Shaping a nanobody against an IS200/IS605 transposase

The target is a bacterial transposase of the IS200/IS605 family, a group of enzymes that move mobile DNA. The site spans several beta strands, the loops beside them and neighbouring helices.

Target sequence: MDENTHDWRTGRHVVYELHAHIVFVTKYRRKVMTPRVAKLLEETFGEVCERFECELEEFETDKDHAHLLVAYPPKTQLSTLVMSLKTNSSKRVREQDWPEVRQALRGDHFWSPSYCIVSCGGAPLEIVREYIRDQQKPNRKYRRKTNE

Starting nanobody: QVQLVESGGGSVQAGGSLRLSCAASGSISNLGIVGWFRQAPGKEREGVAALIIKFEIPYYANSVKGRFTVSLDNAKNTVYLQMNSLKPEDTALYYCAAQEPIPPDSTRGRTPVYWGQGTQVTVSA

The predicted pose of the binder on its target:
């Protein structure tokens, strides 16, 4: 017996979600994505997404870029969300004055002005989502739960 | 609007290599992502690899990671899938698909996905 969804699909409190894969690259493709930089980015992006009534569903970094999977309502202005994500994260990373960032960027911007957004409603999304999930396989799942 | 044409398929023995090409009729630099997919007879289509075109950032399925490489040649308007250390289980019809990025001024929410017709890869034991 399958139940009807009572709050999501029945139309009483309709929430339509879209999903986007957002890619940022660091200025000059500098390899500044250390564990502490990545952790601060994830925290900041999560907070910004919450303010926009969005959800950061998946996050991963590699050397010189960040991948975000964001759930957003159709009325969200993605250009505004992206600007807030970049501005807030750049500010917080710069405030740390970490040597790996300072040395690589020499006071220039953290992010390249370019970014890429792909609407994640088609088949290419599944490749991206499987990749992100595979990077986050829980070989430390027990430890993460105890940290909360 | 964008047509994708795959080529480079063929037959090879296990351990061999093939390079597939996905040529775009329009400018490939205007695409957001190009993905490679495959489907064996009687099986569901599965994703193999993808490339974010603007930044040339690759993604791979675990089954092909380390053996396959996706790349871009802007001058030839083509995305390649280099397949090394091929196994019989890699036998399939291989497709490319592409999707345009979301434009900054868009109110449409989604962009279309374009598909090629496929190229056959057969790997014998």
């Amino acid at each position: 017996m399958d139940e009807n969804t009572h709050d999501w699909r029945t139309g009483r409190h309709v929430v339509y979600e879209l999903h986007a894969h957002i890619v940022f690259v660091t200025k000059y493709r500098r390899k500044v994505m250390t564990p502490r930089v990545a952790k601060l980015l994830e925290e900041t992006f999560g907070e910004v997404c919450e303010r926009f009534e969005c959800e950061l569903e998946e996050f991963e970094t590699d050397k010189d870029h960040a991948h975000l999977l964001v759930a957003y309502p159709p009325k969200t202005q993605l250009s505004t969300l992206v600007m807030s994500l970049k501005t807030n994260s750049s500010k917080r990373v710069r405030e740390q004055d970490w040597p790996e960032v300072r040395q690589a960027l020499r006071g220039d911007h953290f992010w390249s002005p370019s970014y890429c957004i792909v609407s994640c409603g088609g088949a290419p999304l599944e490749i991206v989502r499987e990749y992100i999930r595979d990077q986050q396989k829980p070989n430390r799942k027990y430890r993460r739960k105890t940290n909360e | 609007q964008v047509q994708l044409v795959e080529s480079g398929g063929g037959s090879v023995q296990a351990g061999g290599s093939l390079r597939l090409s996905c040529a775009a009729s329009g400018s490939i630099s205007n695409l957001g992502i190009v993905g490679w997919f495959r489907q064996a007879p009687g099986k569901e289509r599965e994703g193999v690899a993808a490339l974010i075109i603007k930044f040339e950032i690759p993604y791979y399925a675990n089954s092909v990671k380390g053996r396959f490489t996706v790349s871009l040649d802007n001058a030839k308007n083509t995305v390649y899938l280099q397949m090394n250390s091929l196994k019989p289980e890699d036998t399939a019809l291989y497709y490319c698909a592409a999707q345009e990025p979301i434009p900054p001024d868009s109110t449409r929410g989604r962009t279309p996905v374009y598909w090629g017709q496929g190229t056959q890869v057969t790997v014998s034991a």

Every structure and outcome here comes from computation rather than measurement. Numbering is sequential along each chain, not by an antibody scheme. All mutations are in the nanobody, and each design is compared with the parent, the best design so far.

Should p.Gly32Phe in CDR1 and p.Phe55Leu in CDR2 go into the affinity-maturation round?

Result: No; they are predicted to undermine binding. Phe32 adds packing on target Cys116, Val118 and Leu125, but Leu55 gives up target Ser114 and Tyr115. The binder's Ile102 also loses its backbone hydrogen bond to target Ile117, so the new bulk may unsettle CDR3.

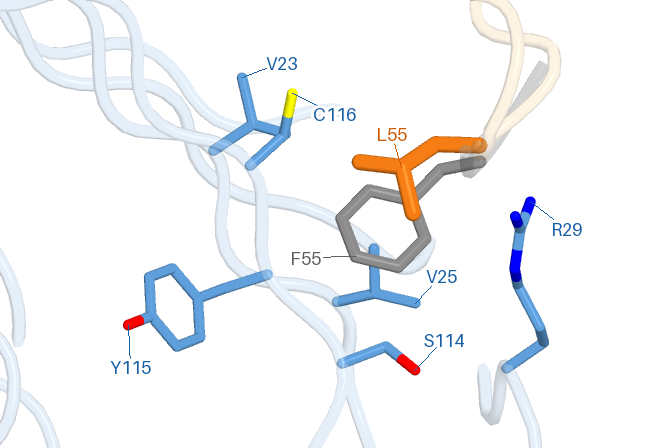
Close-up of p.Phe55Leu (old side chain gray, new orange) with target Val23, Val25, Ser114 and Tyr115 (blue). Here and below, any dashes link polar atoms that lie close in one sampled model; the text goes by what most predictions agree on, which may be fewer bonds.

Do p.Ile33Asp in CDR1 and p.Thr111Val in CDR3 tend to improve or spoil binding?

Result: They seem to do neither in the prediction. Asp33 keeps target Val118 but loses Pro124, and Val111 drops a faint contact with target Ser119. A new backbone hydrogen bond from binder Pro104 to target Ser79 may compensate.

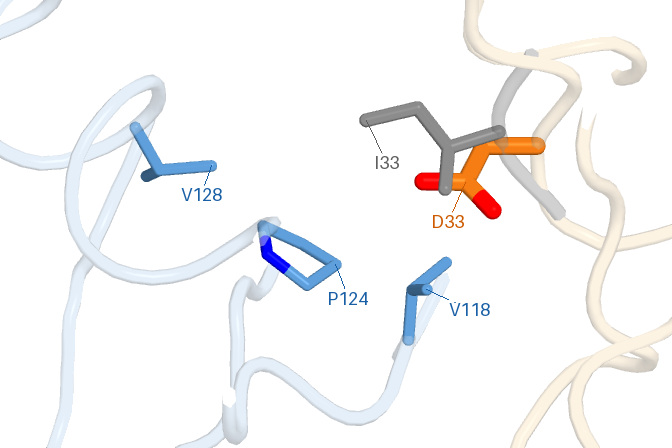
Close-up of p.Ile33Asp with target Val118, Pro124 and Val128.

What do p.Arg110Val and p.Val113Ile, both in CDR3, mean for target engagement?

Result: Probably no change in predicted engagement. Val110 cannot make arginine's hydrogen bond to the backbone of target Gly121, and position 113 shifts its packing from target Pro124 to Gly122. The arginine's bond appears dispensable.

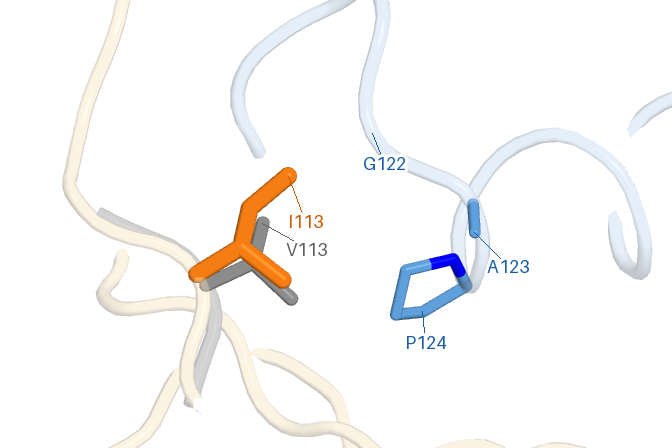
Close-up of p.Val113Ile with target Gly122, Ala123 and Pro124.

If p.Ile57Asn in CDR2 and p.Thr111Ile were the only differences from the parent, would binding remain the same?

Result: No, it is predicted to fall sharply. Asn57 adds a hydrogen bond to target His65 and Ile111 packs on target Ser119, while binder Arg110 leaves target Gly121. These contacts do not explain so large a drop.

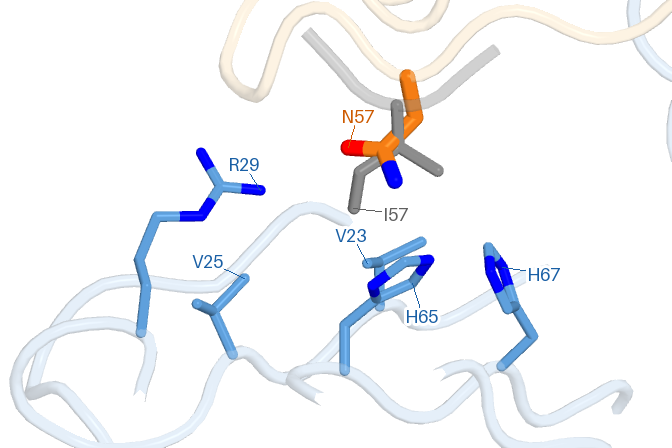
Close-up of p.Ile57Asn with target Val23, Val25, His65 and His67.

How does a design with p.Phe55Tyr and p.Ile57Asn compare with the parent?

Result: It is predicted to underperform by a wide margin. Tyr55 gains hydrogen bonds to target Ser114 and Tyr115 but loses Cys116, and Asn57 bonds to target His65 without packing on it. Both designs with Asn57 fare badly, though neither isolates it. Burying polar groups costs them their water, which new bonds may not repay.

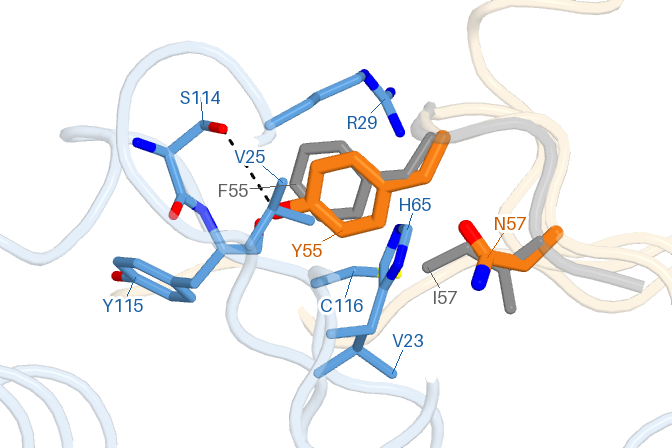
Close-up of p.Phe55Tyr and p.Ile57Asn with target His65, Ser114, Tyr115 and Cys116.

Should p.Asp105Gly and p.Arg108Pro, both in CDR3, be carried forward?

Result: They are optional, since predicted binding seems unaffected, and the parent stays. Neither original residue holds the target steadily. Gly105 grazes target Gln77 and Ser79, and Pro108 packs on target Tyr72 and Pro74, with no evident net benefit.

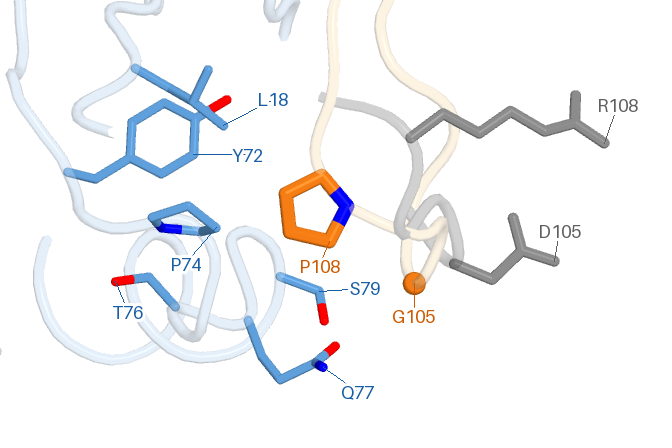
Close-up of p.Arg108Pro and p.Asp105Gly, the old binder laid onto the new pose, with target Tyr72, Pro74, Gln77 and Ser79.

Do p.Gly109Tyr and p.Arg110Ser in CDR3 help or harm binding?

Result: Neither, as modelled. Tyr109 trades a backbone hydrogen bond to target Ser119 for packing on target Thr5, Leu18 and Pro74, while Ser110 lets go of target Gly121. This stretch of the loop seems to accept quite different side chains.

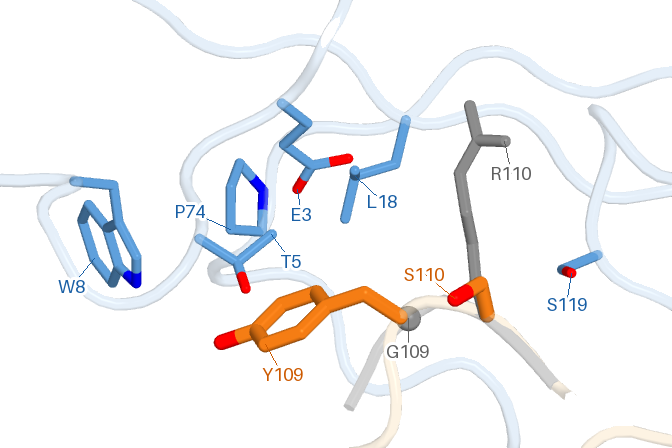
Close-up of p.Gly109Tyr and p.Arg110Ser, the old binder laid onto the new pose, with target Thr5, Leu18, Pro74 and Ser119.

What follows for target engagement from p.Thr107Ser and p.Thr111Ser in CDR3?

Result: Probably stronger engagement, by prediction, and this design becomes the parent. Position 107 has no lasting target contact before or after. Where Thr111 only brushes target Ser119, Ser111 hydrogen-bonds to its backbone and side chain. Shedding a methyl group may let the hydroxyl settle closer.

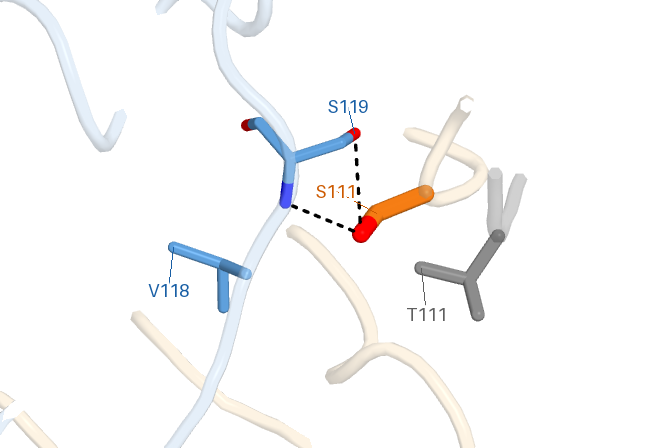
Close-up of p.Thr111Ser with target Val118 and Ser119.

With p.Gly35Glu in CDR1 and p.Asp105Thr as the only differences, would binding stay the same?

Result: No, it is expected to decrease. Glu35 packs on target Pro124, but binder Ile33 loses that contact, and binder Phe37 and Ala50 lose target Ile127. A charged side chain may crowd this nonpolar helix surface. Thr105 also forfeits the hydrogen bonds that Asp105 makes to target Gln77 and Ser79 in this parent, so either mutation could be responsible.

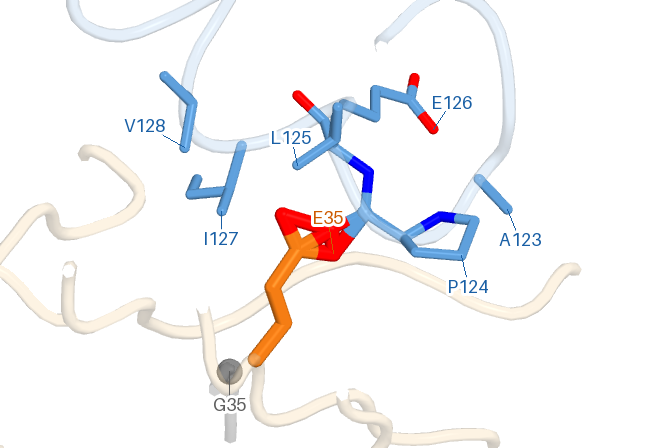
Close-up of p.Gly35Glu with target Pro124, Ile127 and Val128.

How does p.Phe55Val alone compare with the parent?

Result: It is predicted to outperform the parent and takes its place. Val55 loses target Val23 but keeps Val25, Ser114, Tyr115 and the backbone hydrogen bond to Arg29, while binder Ser111 gains packing on target Val118. The ring is evidently unnecessary, and a compact side chain may seat more easily. The earlier leucine and tyrosine come with other mutations, so their own effects remain uncertain.

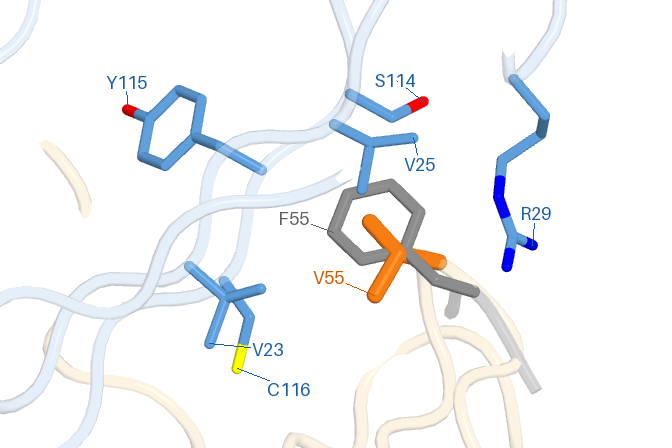
Close-up of p.Phe55Val with target Val23, Val25, Arg29, Ser114 and Tyr115.

Should p.Lys54Ala in CDR2 and p.Arg108Thr go into the next round?

Result: Yes; they seem to boost predicted binding, giving a new parent. Position 54 still only skims target Ser114 and Tyr115, position 108 keeps a light touch on target Leu18 but leaves Tyr72, and binder Gln99 gains packing on target Val118. The contacts explain little, though removing long, positively charged side chains from the rim may help.

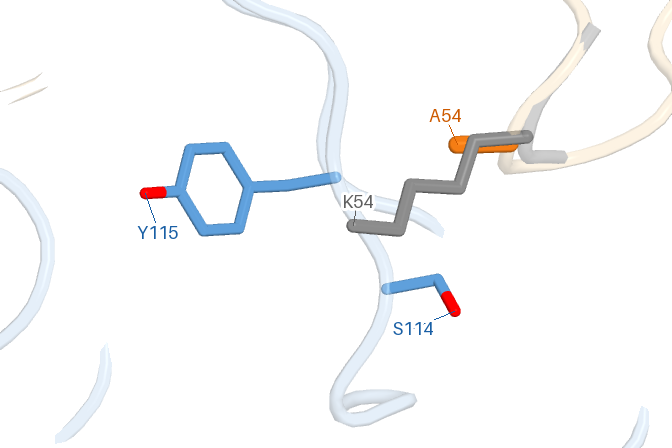
Close-up of p.Lys54Ala with target Ser114 and Tyr115.

Does p.Ser111Thr, which restores the starting residue, tend to improve or spoil binding?

Result: It tends to spoil it in the prediction. Thr111 hydrogen-bonds to the side chain of target Ser119 but loses serine's bond to that residue's backbone, along with the packing on target Val118 and Ser119. This lone change shows that serine itself is favored, plausibly because a branched side chain fits less closely.

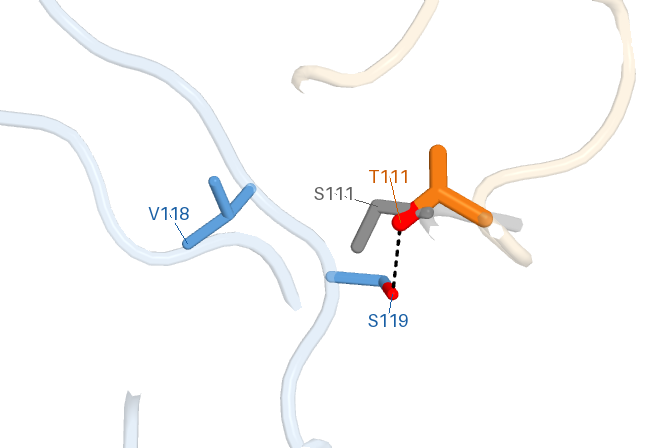
Close-up of p.Ser111Thr with target Val118 and Ser119.

What is the consequence of p.Tyr59Arg in CDR2 and p.Arg110Phe for target engagement?

Result: Probably much weaker predicted engagement, with no reliable pose from which to read new contacts. In the parent, Tyr59 hydrogen-bonds to target His65 and His67 and packs on His67, Val128 and Tyr131, a dual role that flexible, charged arginine is unlikely to fill. Arg110 only grazes target Ser119 and has tolerated replacement, so position 59 is the likelier cause, though not isolated.

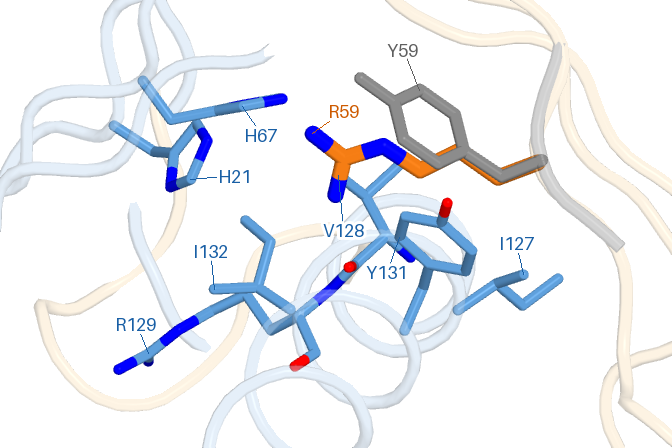
Close-up of p.Tyr59Arg, the variant laid onto the earlier design's pose, with target His21, His67, Val128 and Tyr131.

If only p.Gly109Thr and p.Ser111Tyr differed from the parent, would binding hold steady?

Result: No, a large decrease is predicted. Thr109 firms up a slight contact with target Leu18. Tyr111 still packs on target Ser119 but loses the hydrogen bond to its backbone and the contact with target Val118. Farther away, binder Ile52 loses target Val128 and binder Tyr59 stops packing on target His67. Since position 109 has accepted a large residue before, the ring at 111 is the likelier disturbance.

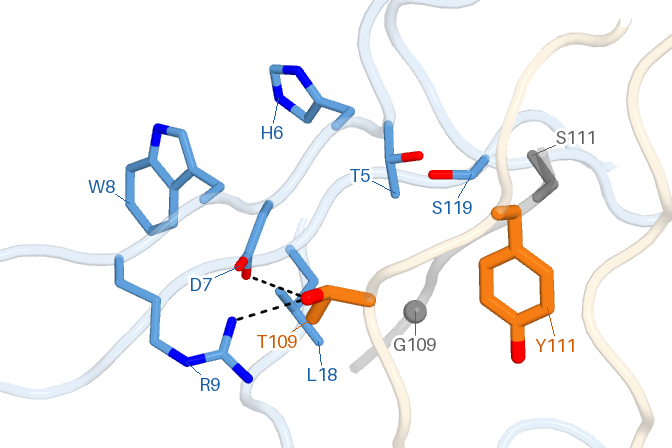
Close-up of p.Ser111Tyr and p.Gly109Thr with target Trp8, Leu18 and Ser119.

How does a design with p.Ile52Phe and p.Ala54Gly, both in CDR2, measure up to the parent?

Result: It is predicted to fall far short. Phe52 keeps isoleucine's contacts with target Val23, Cys116 and Val128 and adds His67, Val118 and Leu125, but binder Tyr59 loses both its hydrogen bond and its packing with target His67. The ring may crowd out its neighbour. Gly54, which loses a faint touch on target Tyr115, could also loosen the loop.

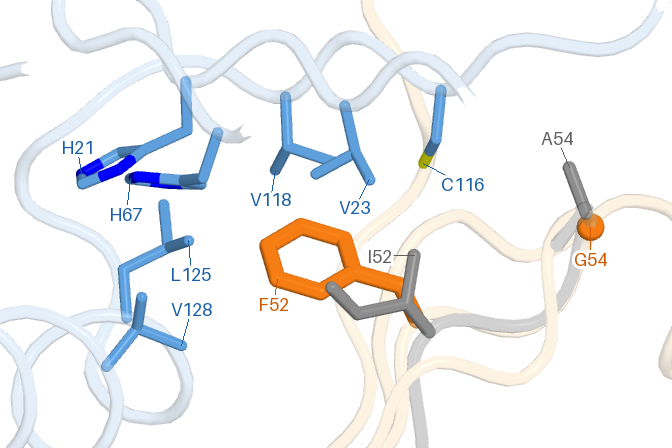
Close-up of p.Ile52Phe and p.Ala54Gly with target Val23, His67, Cys116, Val118 and Val128.

The best design overall carries p.Lys54Ala, p.Phe55Val, p.Thr107Ser, p.Arg108Thr and p.Thr111Ser. It is predicted to bind far better than the starting nanobody, with a confidently modelled interface.

Final nanobody: QVQLVESGGGSVQAGGSLRLSCAASGSISNLGIVGWFRQAPGKEREGVAALIIAVEIPYYANSVKGRFTVSLDNAKNTVYLQMNSLKPEDTALYYCAAQEPIPPDSSTGRSPVYWGQGTQVTVSA

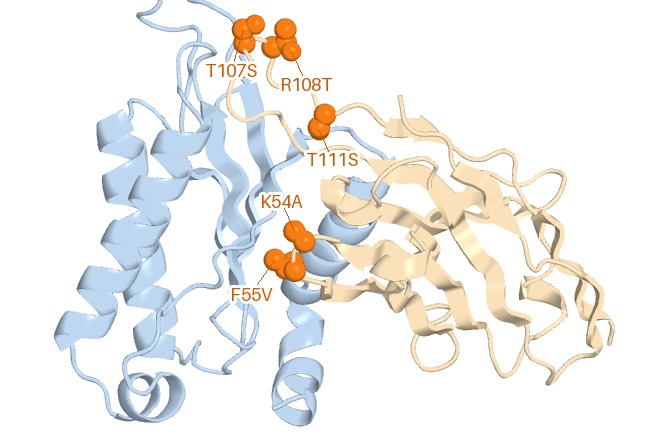
The whole final complex, with the target pale blue, the binder pale orange and side chains that differ from the start as orange spheres.

Against this target, the predictions favor a close fit with modest side chains. Binder Ile33, Phe37, Ala50, Val113 and Trp115 form a largely nonpolar surface against the target helix from Ala123 to Val128. In CDR2, the favored set is aliphatic Ile52, Val55 and Ile57 against target Val23, Val25, His65 and Ser114 to Cys116, with Tyr59 offering a ring and a hydroxyl at target His67. In CDR3, Gln99 and Ile102 hold the target strand from Ile117 to Ser119, where position 111 does best as small, hydrogen-bonding serine. Binder positions 54 and 108 do well together with short, uncharged residues.

The predictions caution against extra bulk at binder positions 32, 52 and 111, glutamate at 35, asparagine at 57 and replacing Tyr59, although most of these warnings rest on paired mutations. They give no reliable reward for simply adding contacts, especially when existing ones are displaced.